A minibinder for a Pseudomonadota histidine kinase

The target was a histidine kinase from Pseudomonadota, possibly a single domain of it: MTRYLVSEENPSGRKLEDILLELRADVLLRCTKISHDLRPEALHVLANNVKVLEHLTEAIELAQDSSHLLNRAFGPSQADKGGPPRIGEA

The starting design was a minibinder of 69 residues: NNVDDGEPLTPETRAQLYADIGELIARYAVVLQKIIDLDKGEIDEVKRLIRELLKIAKQILAKVERLMQ

Predicted starting complex, target first:
């Protein structure tokens, strides 16, 4: 059962790319806060969080490409307008 | 230990790396805000901005890694 993603079982859920965009914004805030800490441990955490930003950005590209492909093949999602989830959103 | 990085880490170089990191994080935030402000139907521009975010992140990593040496 999907707790976050929109599906037939979770019609109030969200699109994958939308969740990933919000997560990236939150990780960026962590980077901003940590960048003021000069301790070696904080630099290591900063490096890790920037790598997380890279991975999230790559994941967002893939999620957006999947949504674009589905729009072209099946038409736009009706999920944000209260309609049923589109095929591939389950 | 500096063959591929060029200069050794002087106090001036270390300070410049921290300043560069802060500036790059601020640039990342600006590009991210541009993506948030775009209409979701502007997919090609969003793809371009996302590629710019990847470039900025790689620049931050390179500078942090120099500081961690």
């Amino acid at each position: 059962m999907t707790r976050y993603l929109v599906s037939e079982e979770n019609p109030s859920g969200r699109k994958l790319e939308d969740i990933l965009l919000e997560l990236r914004a939150d990780v960026l805030l962590r980077c901003t806060k940590i960048s003021h800490d000069l301790r070696p441990e904080a630099l290591h955490v900063l490096a890790n969080n920037v790598k997380v930003l890279e991975h999230l950005t790559e994941a967002i590209e893939l999620a957006q490409d999947s949504s674009h492909l589905l729009n072209r093949a099946f038409g736009p999602s009706q999920a944000d307008k209260g309609g049923p989830p589109r095929i591939g959103e389950a | 230990n500096n063959v591929d990085d060029g200069e050794p880490l002087t106090p001036e170089t270390r300070a410049q790396l921290y300043a560069d990191i802060g500036e790059l994080i601020a640039r990342y935030a600006v590009v991210l805000q541009k993506i948030i402000d775009l209409d979701k139907g502007e997919i090609d521009e969003v793809k371009r901005l996302i590629r710019e975010l990847l470039k900025i992140a790689k620049q931050i990593l390179a500078k942090v890694e120099r500081l961690m040496q």

The site was mostly helical. It combined nonpolar target residues, including L28, L43, A47, V50 and L53, with polar ones such as R24, E54, E61 and Q64, and took in a loop bearing H36 and L38. Every structure and binding outcome described here was computed rather than measured.

The starting design could not be placed reliably on the target, so its contacts were unknown. The first round made L53F in the binder's second helix, exchanging leucine for a larger, aromatic side chain. The variant ranked lower, and its placement was also uncertain.

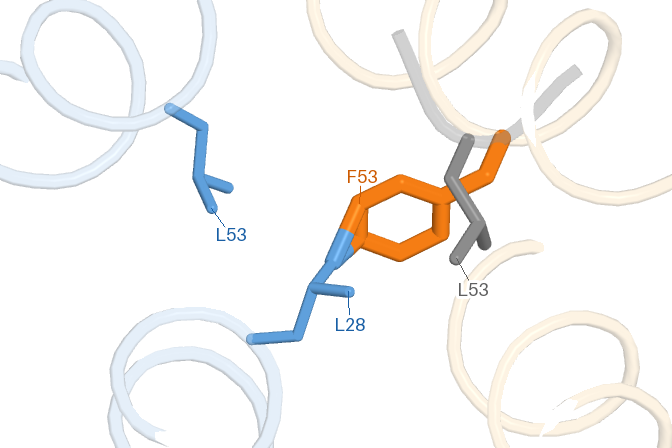
Binder edit L53F with target L28 and L53, the old binder overlaid on the new pose (old side chain gray, new orange, target residues blue). These views use one predicted model apiece and draw its polar contacts as dashes; the discussion ignores those that don't recur across predictions.

Round two made M68R near the end of that helix, putting a positive charge in place of a flexible, nonpolar side chain. Computed binding went down, with no dependable structure to show why.

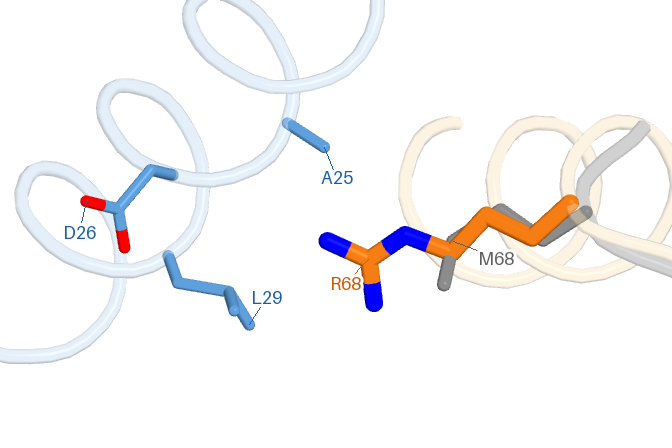
Binder edit M68R with target A25, D26 and L29, the old binder overlaid on the new pose.

In round three, L61E replaced a second-helix leucine with an acid. This was expected to hurt, and the binding mode remained unclear.

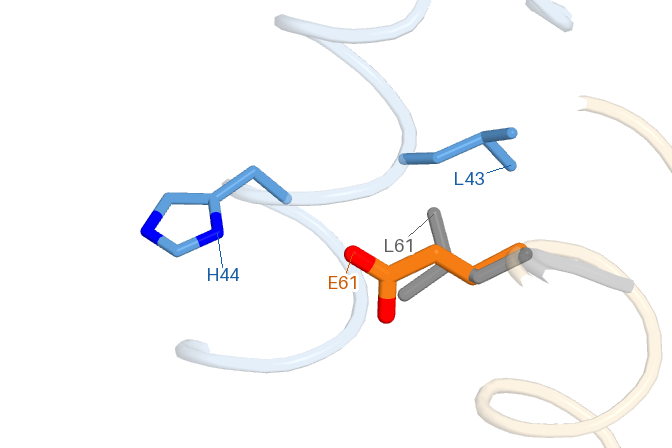
Binder edit L61E with target L43 and H44, the old binder overlaid on the new pose.

Round four tried a bulky ring at the same position, L61Y. It too ranked below the start and left the complex ill defined.

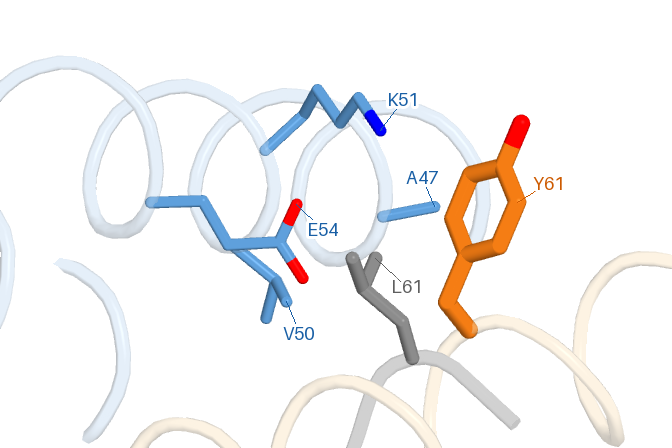
Binder edit L61Y with target A47, V50, K51 and E54.

A57R, in round five, turned a small second-helix residue into a long, charged one. Computed binding fell, and no trustworthy contacts emerged to explain it.

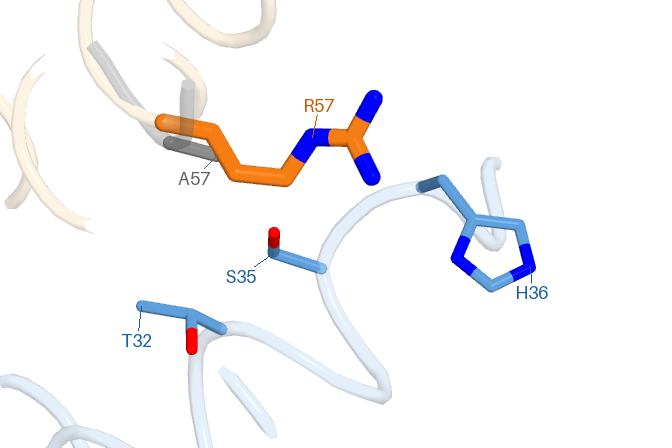
Binder edit A57R with target T32, S35 and H36, the old binder overlaid on the new pose.

Round six removed a positive charge from the second helix with R51N. The design ranked lower, again without a settled position on the target.

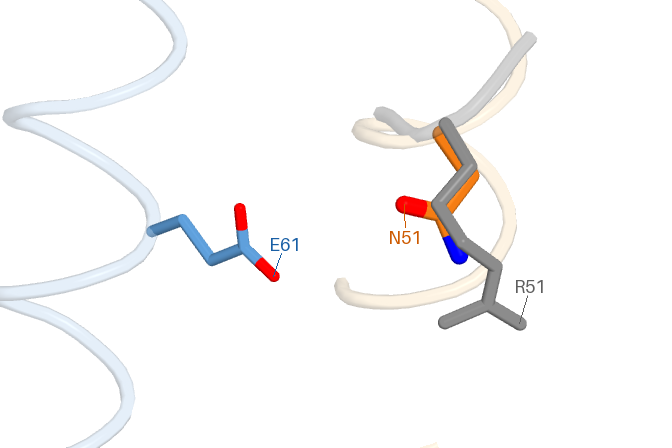
Binder edit R51N with target E61.

Round seven moved to the first helix, where A29M lengthened a nonpolar side chain. The edit was expected to hurt, for reasons the uncertain model could not reveal. The start remained the running best.

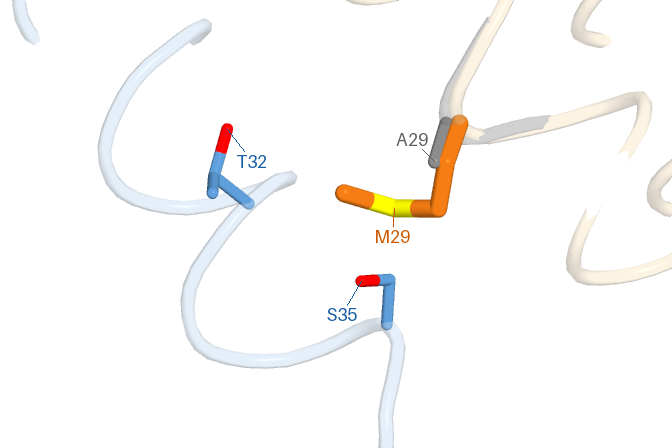
Binder edit A29M with target T32 and S35, the old binder overlaid on the new pose.

In round eight, Y18Q replaced a first-helix tyrosine, its contacts unknown, with a slimmer amide. Computed binding went up, and the edit was carried forward. The binder now had a credible pose, in which its Q18 formed a hydrogen bond to the backbone of target H36 and rested against target L38. Loops often leave backbone groups free to pair, and a flexible amide probably reached this one more easily than a rigid ring could.

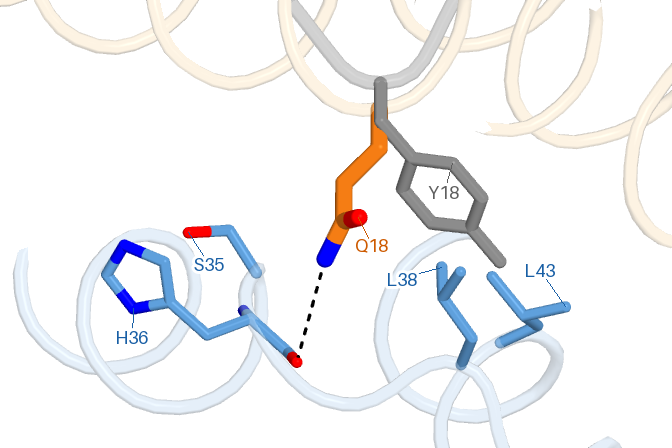
Binder edit Y18Q with target S35, H36, L38 and L43.

Round nine made L61P in the new running best, where binder L61 lay against target A47, V50 and K51. The variant ranked lower and could no longer be placed reliably. Proline lacks the backbone hydrogen that a helix uses, so it may have distorted the second helix as well as removing the leucine's contacts.

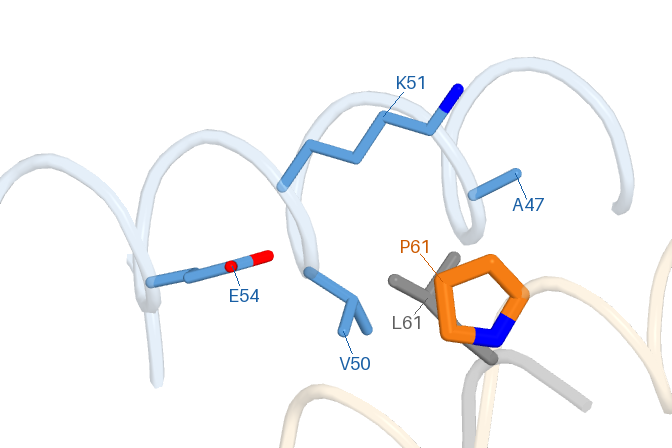
Binder edit L61P with target A47, V50, K51 and E54.

Round ten shortened the same leucine with L61V. Computed binding dropped steeply, and the pose became uncertain. Valine is also nonpolar, but it branches close to the backbone, suits helices less well and probably fell short of the target surface.

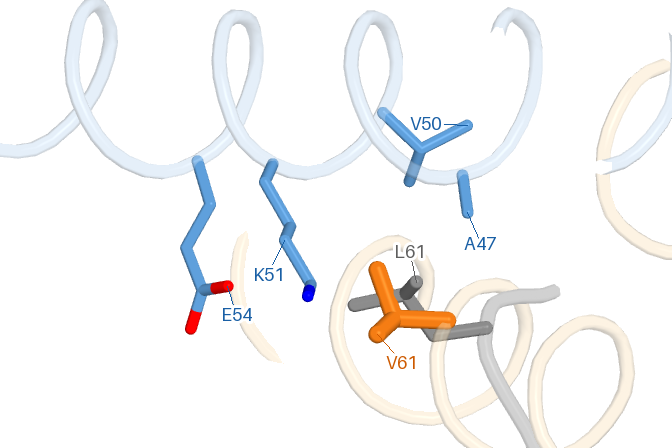
Binder edit L61V with target A47, V50, K51 and E54.

Q18I, in round eleven, changed the first-helix glutamine that met target H36 and L38. It ranked far below the running best and gave no clear binding mode. An isoleucine side chain cannot form hydrogen bonds. With tyrosine also ranking below glutamine, the position appeared to need a well-placed polar group more than nonpolar bulk.

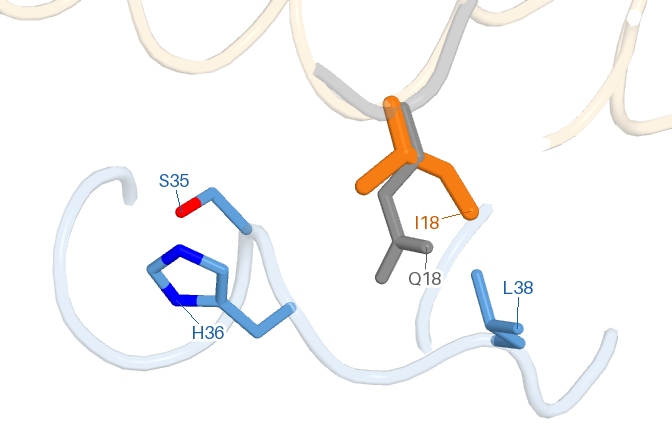
Binder edit Q18I with target S35, H36 and L38.

Round twelve made A57L, enlarging an alanine that touched target E54. This was expected to hurt. The leucine reached target V50 and L53 as well as E54, but the binder shifted its pose. Since arginine had also ranked lower here, a small residue probably let the helices sit close together, an advantage that added contacts did not replace.

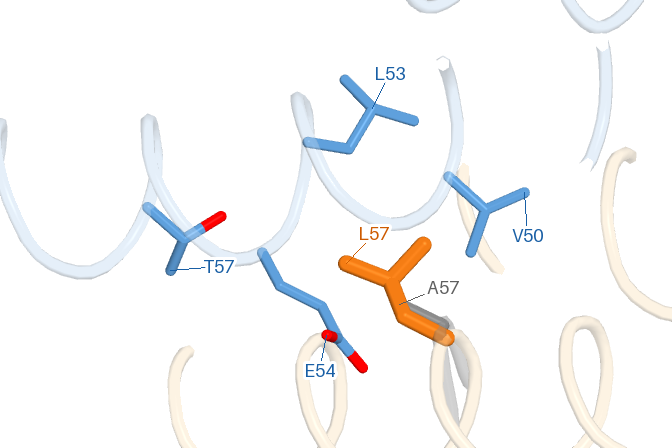
Binder edit A57L with target V50, L53, E54 and T57.

In round thirteen, Y28A removed a first-helix ring that leaned on target L28 and L53. Computed binding went down sharply, and no reliable pose remained. A lone methyl group presumably left those two leucines uncovered.

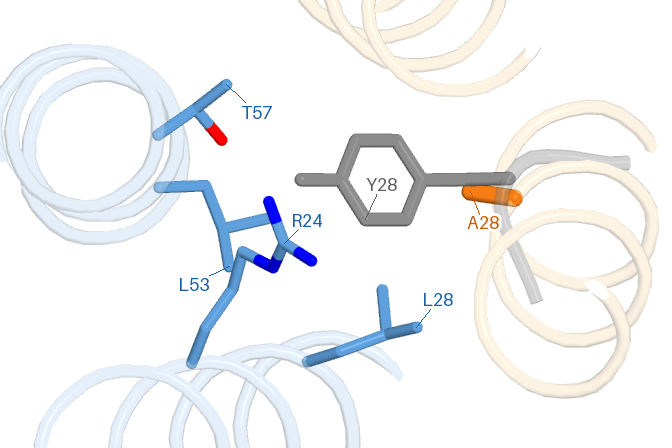
Binder edit Y28A with target R24, L28, L53 and T57.

Round fourteen gave the same tyrosine's place to a flexible chain, Y28M. The design ranked lower, though the loss was smaller than with alanine. Its placement was doubtful, but the ordering suggested that nonpolar bulk supplied part of what the broad, rigid ring offered.

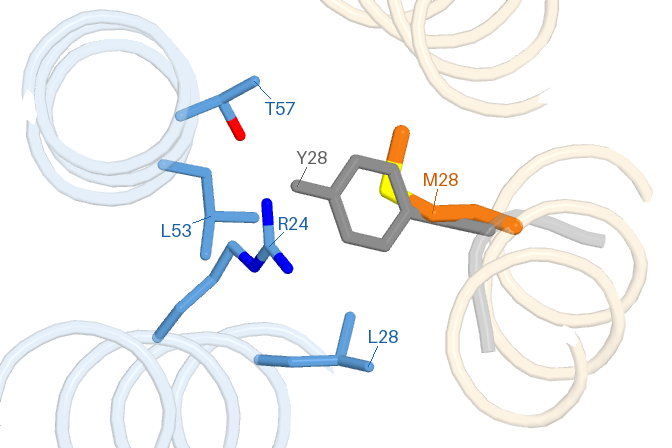
Binder edit Y28M with target R24, L28, L53 and T57, the variant overlaid on the earlier design's pose.

L61F, in round fifteen, returned to the binder leucine beside target A47, V50 and K51. It was expected to hurt badly, and it left the pose unresolved. Glutamate, tyrosine, proline, valine and phenylalanine had all ranked below leucine, which pointed to a need for its particular size and shape as well as its nonpolar character.

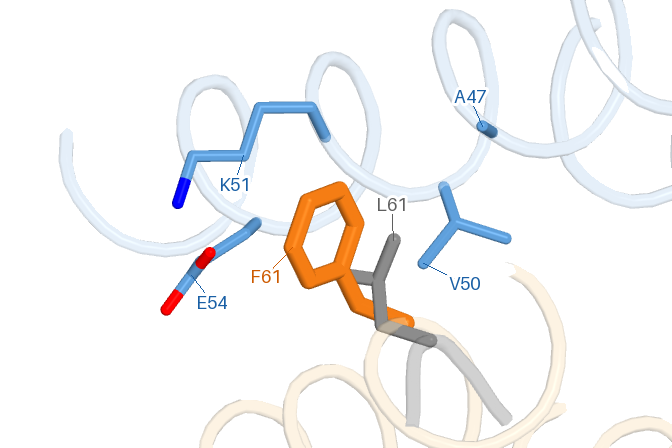
Binder edit L61F with target A47, V50, K51 and E54.

Round sixteen made L32D in the first helix, where the leucine only grazed target R24, A25 and L28. The variant ranked higher and became the running best. Binder D32 formed a salt bridge with target R24, and elsewhere binder I43 came into contact with target H68. The leucine had probably contributed little, whereas an acid could complement the neighboring positive charge.

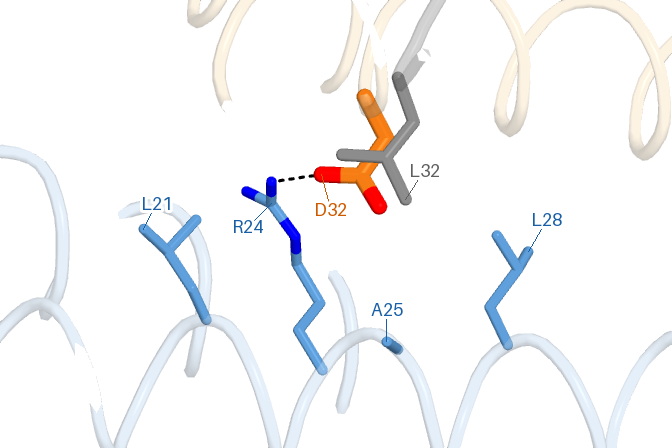
Binder edit L32D with target L21, R24, A25 and L28.

In round seventeen, I50N replaced a second-helix isoleucine that sat against target E61. Computed binding rose by a large margin, and the edit was kept. Binder N50 made hydrogen bonds to target R24 and Q64 while touching target T57 and E61, and binder L53 gained contact with target R24. An amide both donates and accepts hydrogen bonds, so it likely satisfied polar groups that isoleucine could not.

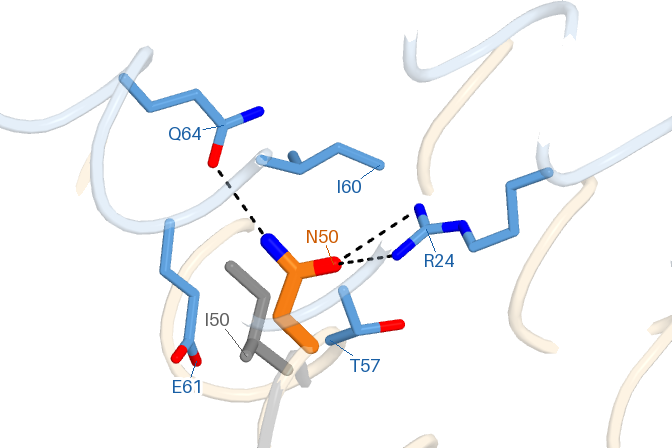
Binder edit I50N with target R24, T57, I60, E61 and Q64.

The best design overall carried Y18Q, L32D and I50N, ranked far above the start and had a confidently predicted interface. Its sequence was: NNVDDGEPLTPETRAQLQADIGELIARYAVVDQKIIDLDKGEIDEVKRLNRELLKIAKQILAKVERLMQ

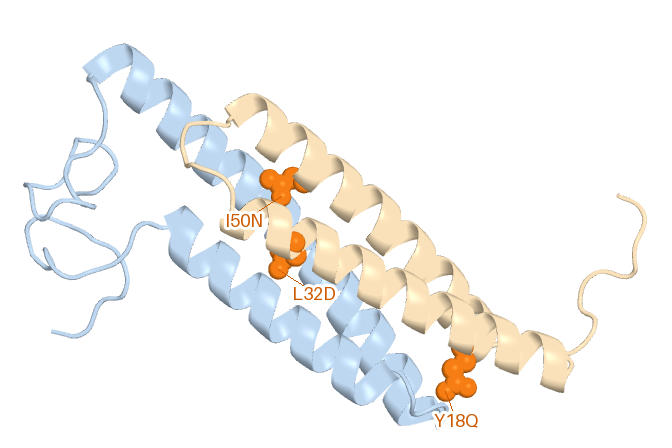
The whole final complex, with the target pale blue, the binder pale orange and the side chains changed by Y18Q, L32D and I50N as orange spheres.

The predictions favored a binder that met the target's nonpolar surface with closely fitted side chains. That meant an aromatic Y28 against target L28 and L53, a leucine at binder position 61 against target A47 and K51, and a small A57 opposite target E54. Binder I25, L54, I60, V64 and L67 extended the packing, although none was varied. Binder L53, M68 and R51 each outranked the one replacement tried. In the final model, M68 touched target L43 and H44, and R51 paired with target E61. Untested salt bridges joined binder K58 to target E54 and binder K40 to target D80, though K40 also lay near the like charge of target K15.

Where the target offered polar groups, the predictions favored specific partners on the binder: glutamine at 18 for the backbone of target H36, aspartate at 32 for target R24, and asparagine at 50 for target R24 and Q64. They disfavored nonpolar side chains at those three positions, along with bulk at binder position 57, loss of the ring at 28, and charged, aromatic, shorter or helix-breaking replacements for the leucine at 61.